Side-chain recognition between a nanobody and the acetylase RimI

The target, ribosomal protein S18 acetylase RimI from Saccharopolyspora: MSGRVERLTVADAGEVLTLQRAAYVTEAQAHDDVRLPPLLQTLDDVRADLARPSCLAWGCREAGRLVASVRVELHGATAELGRLMVAPDRQGHGLGTGMLLHAERNLPAQVEAIELFTGEHSTANLRLYRSMGYVETHRSPAGHYELIHFRKGLR

The starting nanobody, numbered sequentially along its chain: EVQLVESGGGLVQPGGSLRLSCAASGVIDNIKLMGWFRQAPGKGREFVATHYAKGFGGRTNYADSVKGRFTISRDNAGNSVYLQMNSLRAEDTAVYYCLFSLRSYFSDSDEYNYWGQGTQVTVSS

Predicted structure:
């Protein structure tokens, strides 16, 4: 993963939405589900996410294009990590790992744990989270499939 | 001090219908999910249905046991969620609880959940 990771702001919302729509097609196909929340968000919804003080977002650019991103919502001592996204043409090159590591290393000091979830058929994400020390805590229904939830303590 | 208040429960014959309502007593900022859970006597709390807030695309999910019979909906203001229950069966007898959550997922013990007090639904033959 390149070392050019930057904090994203509301000004990046258009590129974030574009990346989000492209990156989550893989997830939609894996779960036969075109109504994933990331695919249903509007531009105004993404703007609202990025504007919240409790939302931290980072991204990686290549030749001016946003190719990877990650988002965290802060809930006291716990960070809910999501929207770990890599452009379809850049997948399989370690960018997702790099974004996850960057988020872990740049959380506020009071954050003691990260929680996240992914669909049960998200094979690459499951492998990534397990390799990074995330431990499954429970599963929840998402229609005809389950979401697998993970937690990682940060010290 | 915001409270969720359920209404619409009661006694109904098998095959009948009920509509549950749940309203927040005030404004809750950043609600991401709303939903219904139920608890039969001597059993744990069971997921029934969820509805993402408008800003999250409004997706709905249902437990297998209620699919095709129950419909979750919400008002545009986001302060109320409803559960239309059709083709009721004896096994639907339970206390029904509404849930508003600031999280993008449900967990029974999450501190970012607002729970109602419950409304009894009884389906008697």
């Amino acid at each position: 993963m390149s070392g050019r990771v930057e904090r994203l702001t509301v000004a990046d919302a258009g590129e974030v939405l574009t990346l989000q729509r492209a990156a989550y097609v893989t997830e939609a196909q894996a779960h036969d589900d075109v109504r994933l929340p990331p695919l249903l968000q509007t531009l105004d919804d993404v703007r609202a996410d990025l504007a919240r003080p409790s939302c931290l977002a980072w991204g990686c650019r290549e030749a001016g294009r946003l190719v990877a991103s990650v988002r965290v919502e802060l809930h006291g001592a716990t960070a809910e990590l999501g929207r770990l996204m890599v452009a379809p043409d850049r997948q399989g090159h370690g960018l997702g790992t790099g974004m996850l590591l960057h988020a872990e290393r740049n959380l506020p000091a009071q954050v003691e744990a990260i929680e996240l979830f992914t669909g049960e058929h998200s094979t690459a994400n499951l492998r990534l989270y397990r390799s990074m020390g995330y431990v499954e805590t429970h599963r929840s229904p998402a229609g005809h499939y389950e979401l697998i939830h993970f937690r990682k303590g940060l010290r | 001090e915001v409270q969720l208040v359920e209404s619409g429960g009661g006694l109904v014959q098998p095959g009948g219908s009920l509509r549950l309502s749940c309203a927040a007593s005030g404004v809750i900022d950043n609600i991401k999910l709303m939903g219904w859970f139920r608890q039969a006597p001597g059993k744990g709390r069971e997921f029934v249905a969820t509805h993402y807030a408008k800003g999250f695309g409004g997706r709905t999910n249902y437990a297998d046991s209620v699919k095709g019979r129950f419909t979750i909906s919400r008002d545009n203001a986001g302060n109320s969620v409803y559960l239309q229950m059709n083709s009721l069966r004896a096994e639907d007898t339970a206390v029904y609880y509404c849930l508003f959550s600031l999280r993008s997922y449900f967990s029974d013990s999450d501190e970012y959940n607002y729970w109602g007090q419950g409304t009894q639904v009884t389906v008697s033959s």

The site spans strands bearing the target's H75, E80, E115, F117, H138 and H149, a loop and helix around D33 and P37, and the stretch around P141 and A142. The nanobody's CDR3 lies on the strands, its CDR2 reaches D33 and P37, and its framework residues F47 and N61 rest on target P141 and A142. Nothing here is measured at the bench: all structures and effects on binding are computed.

The first trial applies N30T+R59L to the starting design, and the modelled interface deteriorates. Binder N30 only grazes target R52, whereas R59, in CDR2, forms a salt bridge with target D33 and hydrogen bonds to the backbone of R35 and A142. Leucine can supply neither, a likely though unisolated cause. The variant has no reliable pose.

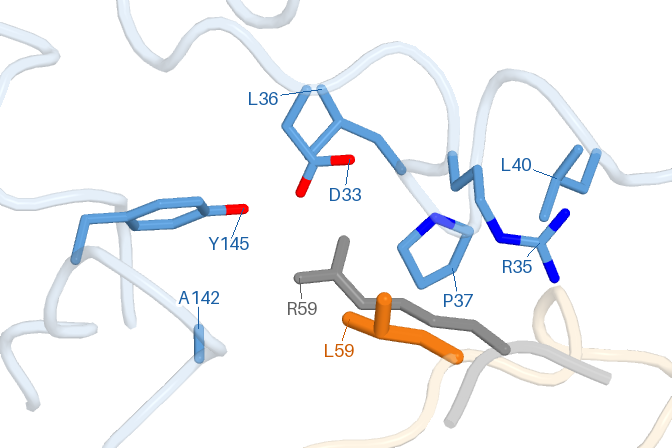
R59L near target D33, R35 and A142, with the old side chain gray, the new one orange and target residues blue. These views use one predicted model apiece and draw its polar contacts as dashes; the text follows the consensus of the predictions, so the two can differ.

With Y52R, predicted affinity falls. The CDR2 tyrosine lies against target P37, a typical pairing of an aromatic face with a proline ring. Arginine probably suits this nonpolar partner less well, although the variant's placement is too uncertain to show its contacts.

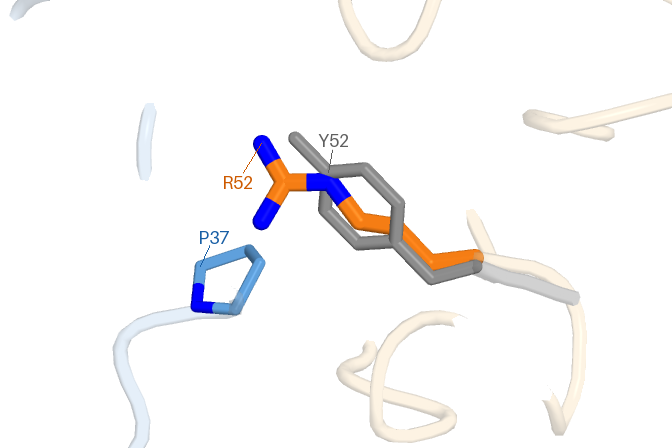
Y52R beside target P37.

L102E+F106A leaves the modelled interface about as good as before. Both CDR3 residues are peripheral: position 102 brushes target H75 as either leucine or glutamate, and the faint contact with target H138 fades when F106 becomes alanine. Binder F56 and R59 gain packing on target R52 and P37, respectively, but the pair is not kept.

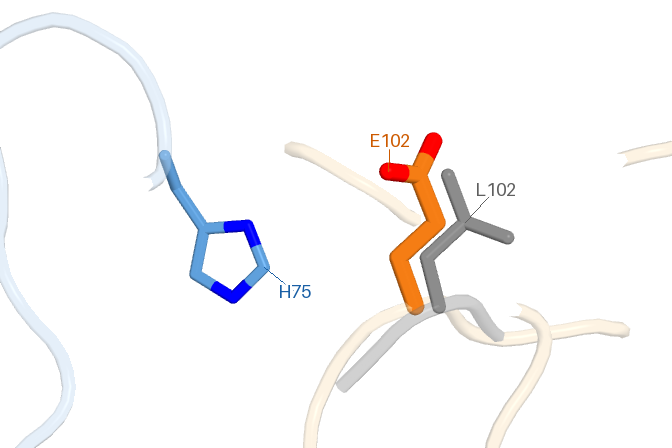
L102E beside target H75.

Predicted affinity falls with K54M+Y105M. In CDR2, K54 hardly reaches target D45, while Y105, in CDR3, packs against target E80, F117 and H149 and hydrogen bonds to E115. Methionine has neither ring nor hydroxyl, but no dependable pose emerges and the two effects cannot be separated.

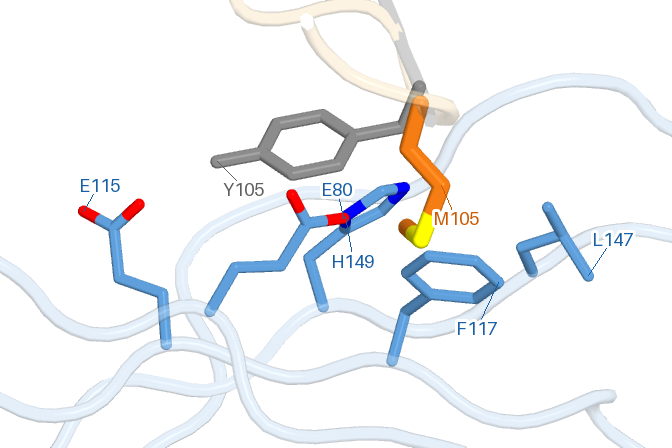
Y105M, laid onto the earlier design's pose, near target E80, E115, F117 and H149.

The next trial, Y52D, also lowers predicted affinity and leaves the pose unresolved. Aspartate is short and charged, with little surface to offer target P37. Since either charge is unfavorable here, the tyrosine's neutral packing surface seems to be what matters.

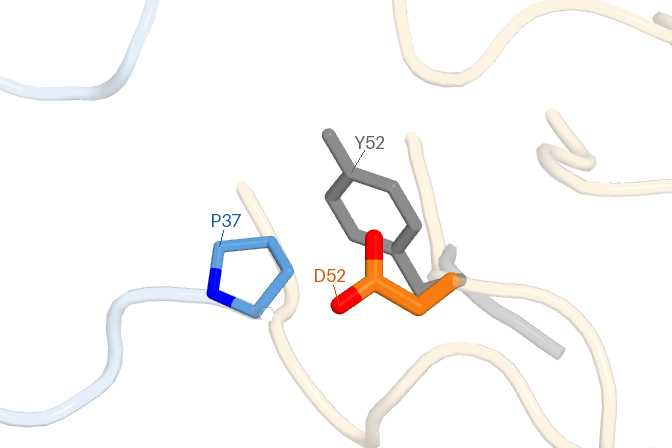
Y52D beside target P37.

With S104R+D108P, the modelled interface improves, and this variant becomes the running best. Binder S104 offers a hydrogen bond to target E80. R104 forms a salt bridge and a backbone hydrogen bond with E80, packs on E80 and F117, and bonds to the backbone of L81, despite the like charge of target R83 nearby. Binder Y105 gives up packing on E80, and R59 gains some on P37. Position 108 has no steady contact as either residue, so arginine is the more evident contributor, though proline may stiffen the loop.

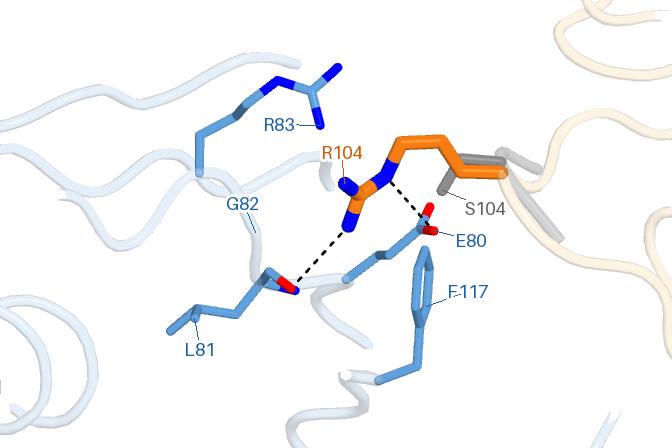
S104R among target E80, L81, R83 and F117.

Adding F56L+R103L raises predicted affinity, and both substitutions pass into the running best. CDR2 position 56 touches the target only lightly, near P37 and Q41, before and after. In CDR3, L103 gives up the arginine's salt bridge with target E115 but keeps packing on H75 and extends it to E80. Binder P108 now rests on target H138. Close packing may be worth more here than the ion pair, though neither substitution is tested alone.

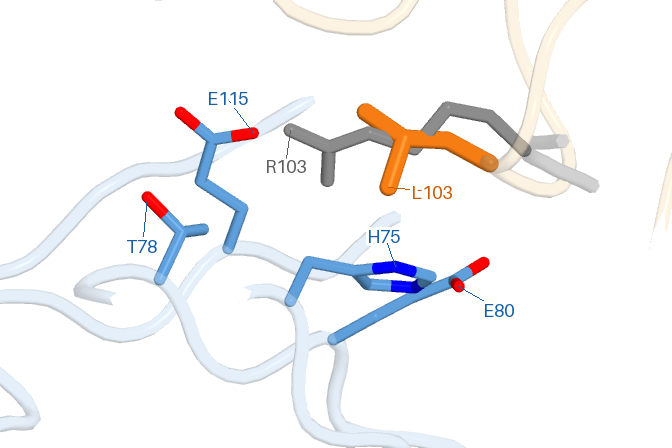
R103L near target H75, T78, E80 and E115.

Under L102E+L103V, the modelled interface deteriorates sharply. The contacts say little about why: position 102 still skims target H75, V103 still packs on H75 and E80, and binder F106 gains a backbone hydrogen bond to target H138. The earlier tolerance of L102E casts suspicion on the shorter valine, but that result came with different neighbors.

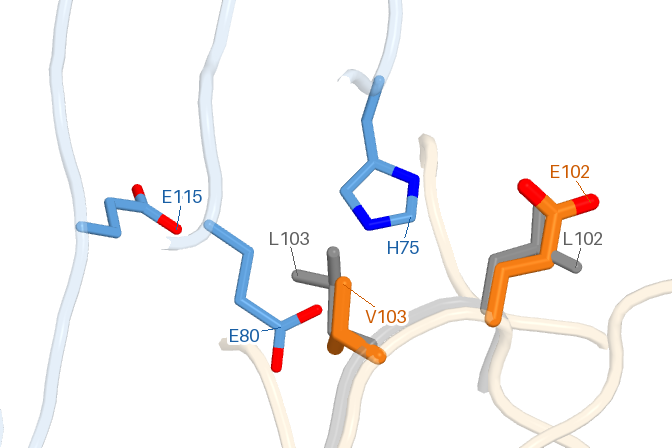
L102E+L103V near target H75, E80 and E115.

L56F+Y105T brings a steep fall in predicted affinity. Restored F56 makes only glancing contacts. T105 keeps the tyrosine's packing on target F117 and H149 but loses E80 and E115, while binder F106 settles against target S140 and P141. Threonine may be too short for this position, although the reversion at 56 could share the cost.

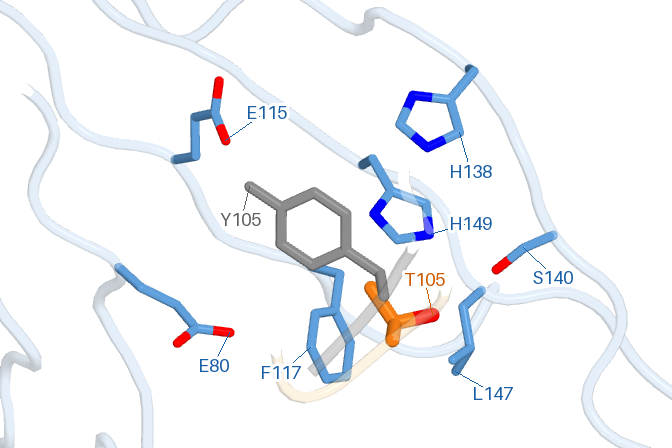
Y105T near target E80, E115, F117 and H149.

The single substitution S107N lowers predicted affinity greatly. This CDR3 serine has no steady partner, and asparagine just reaches target E115 and H138. Elsewhere, binder F106 gains a backbone hydrogen bond to H138, and binder K32 loses a salt bridge with target E80. These shifts hardly explain so large an effect.

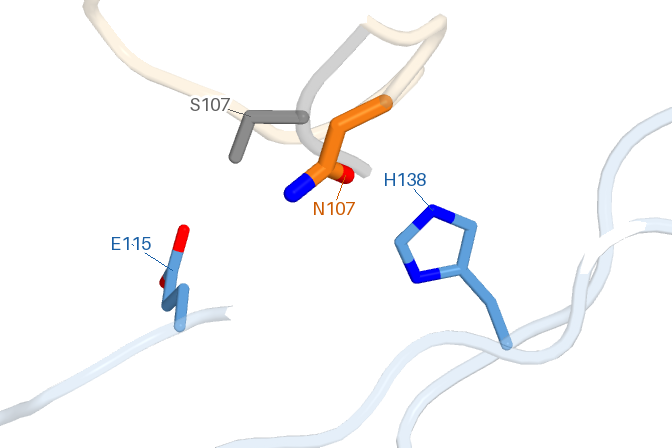
S107N beside target E115 and H138.

The modelled interface deteriorates severely with R59M+Y112N, and no trustworthy pose remains. Methionine cannot reproduce the arginine's bonds to target D33, R35 and A142. In CDR3, asparagine removes a tyrosine that packs on target H75 and bonds to its backbone. Either loss could be responsible.

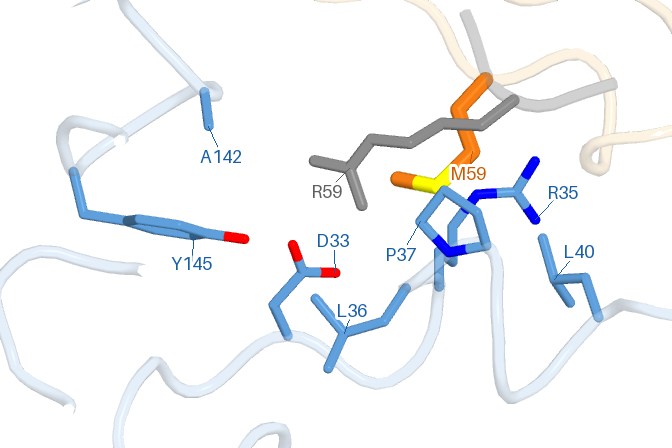
R59M near target D33, R35, P37 and A142.

With R104A, predicted affinity falls a long way and the pose becomes uncertain. A methyl group cannot form the salt bridge with target E80, reach the L81 backbone or cover F117 as arginine does. Made alone, this substitution establishes the importance of R104 to the running best.

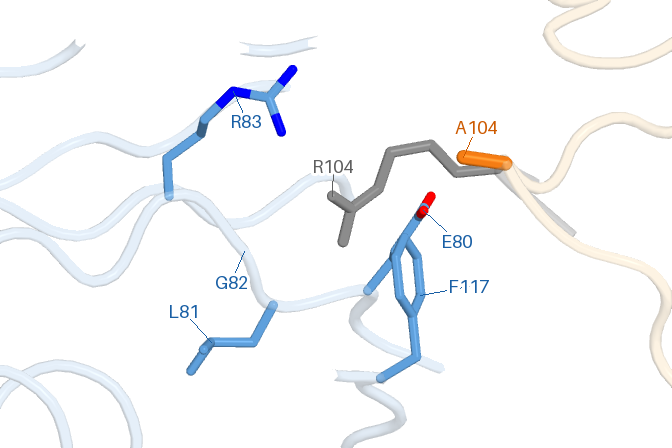
R104A among target E80, L81, R83 and F117.

R104K+Y112L likewise produces a large fall in predicted affinity. Lysine preserves the charge, the backbone bond to target E80 and the packing on E80 and F117, yet loses the salt bridge and the bond to L81. L112 packs on target H75 without hydrogen bonding, and binder P108 leaves target H138. Arginine's broad guanidinium group may bridge partners that lysine cannot, although the lost tyrosine complicates that inference.

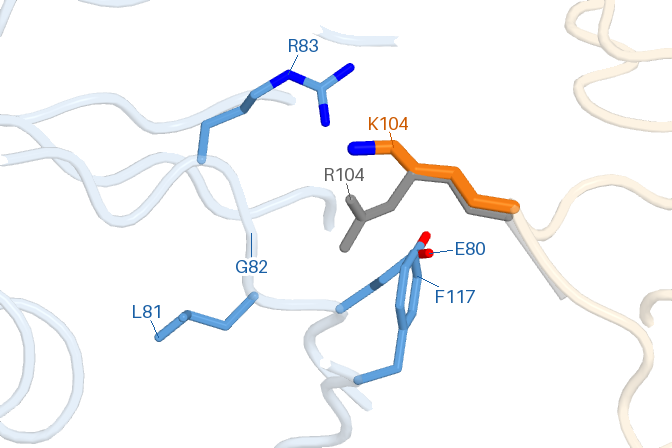
R104K among target E80, L81, R83 and F117.

Next comes L102K+P108E, and the modelled interface deteriorates greatly. K102 merely brushes target H75 and E80, while E108 loses the proline's packing on target H138. A new hydrogen bond from binder N30 to target E73 does not compensate. Lost packing or a looser loop could explain this, as could an ill-placed charge.

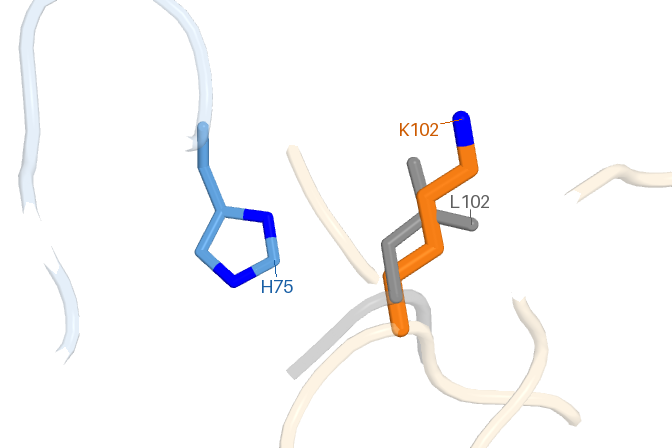
L102K beside target H75.

Predicted affinity falls when Y105W is made alone. Tryptophan retains packing on target E80, E115, F117 and H149 and adds L116, but loses the hydrogen bond to E115. The larger ring may fit awkwardly; touching more of the target is evidently not enough.

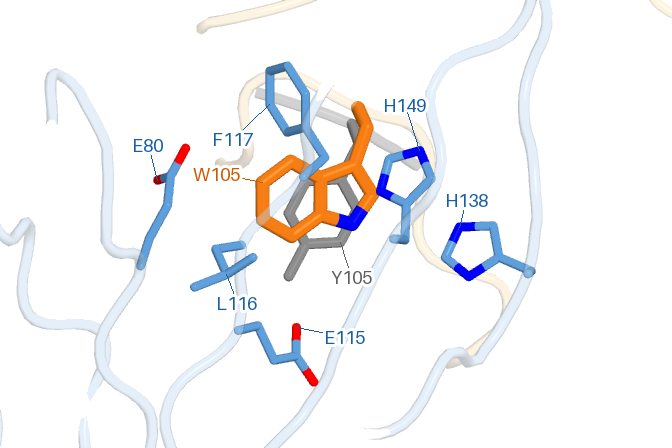
Y105W near target E80, E115, L116, F117 and H149.

With Y105E, the modelled interface improves greatly, giving a new running best. Glutamate packs on target F117, L147 and H149 and no longer contacts E80 or E115. Binder F106 gains a backbone hydrogen bond to target H138 and binder Y112 a hydrogen bond to target T78, while K32 loses its salt bridge with E80. Neither the ring nor its bond to E115 is therefore essential. Glutamate may let the loop seat better, but the contacts do not fully explain the gain: the F106 bond also appears in much poorer variants.

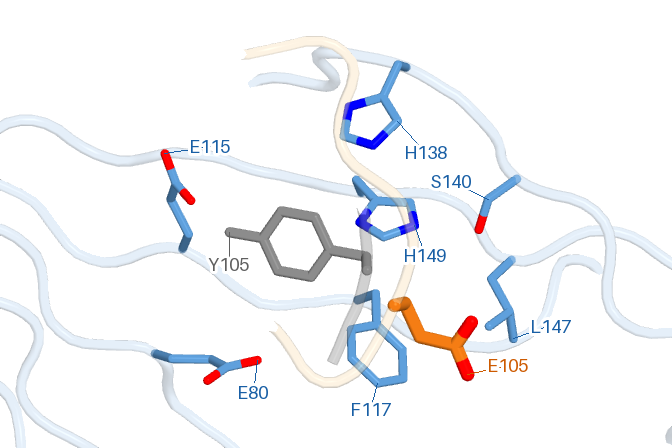
Y105E near target E115, F117, L147 and H149.

On this background, S107N leaves predicted affinity essentially unchanged, and serine stays. Where serine grazes target H138, asparagine packs against it and hydrogen bonds to target E115, without net benefit. The same substitution is very costly alongside Y105, so its effect depends on the surrounding loop.

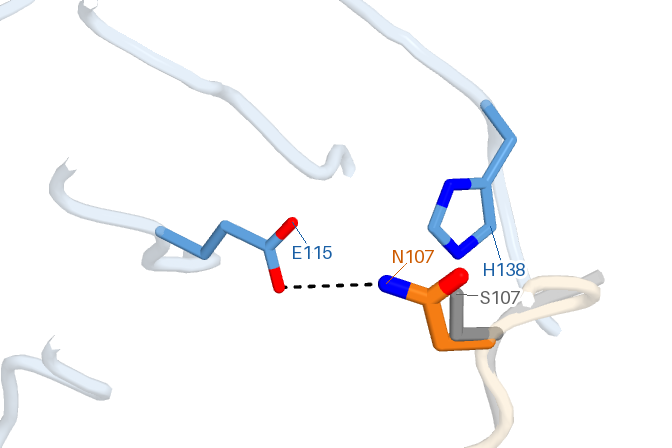
S107N beside target E115 and H138.

The best design overall carries F56L+R103L+S104R+Y105E+D108P. Its interface is confidently modelled, and its predicted affinity is far above that of the start.

Its sequence: EVQLVESGGGLVQPGGSLRLSCAASGVIDNIKLMGWFRQAPGKGREFVATHYAKGLGGRTNYADSVKGRFTISRDNAGNSVYLQMNSLRAEDTAVYYCLFSLLREFSPSDEYNYWGQGTQVTVSS

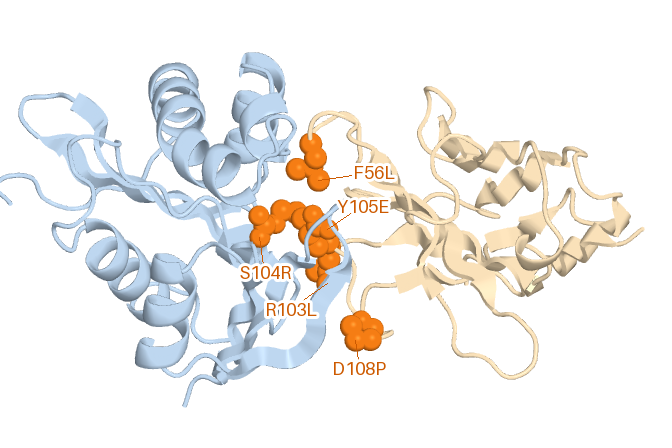
The whole final complex, with the target pale blue, the binder pale orange and side chains that differ from the start as orange spheres.

For this target, the predictions favor a CDR3 anchored by arginine at 104, which engages target E80, L81 and F117, and glutamate at 105, against target F117, L147 and H149. They also favor leucine at 103 on target H75 and E80, proline at 108 on H138, and tyrosine at 112 for packing and hydrogen bonding around H75 and T78. In CDR2, they favor tyrosine at 52 on target P37 and arginine at 59 to reach D33 and the nearby backbone. The preferences at 59, 103, 108 and 112 are less certain because they rest on paired substitutions.

The predictions disfavor a charge at binder position 52, alanine at 104 and tryptophan at 105. With less certainty, they also disfavor nonpolar residues at 59, valine at 103, lysine at 104, and methionine or threonine at 105. Added contacts at the margin, as at 107, bring no predicted gain.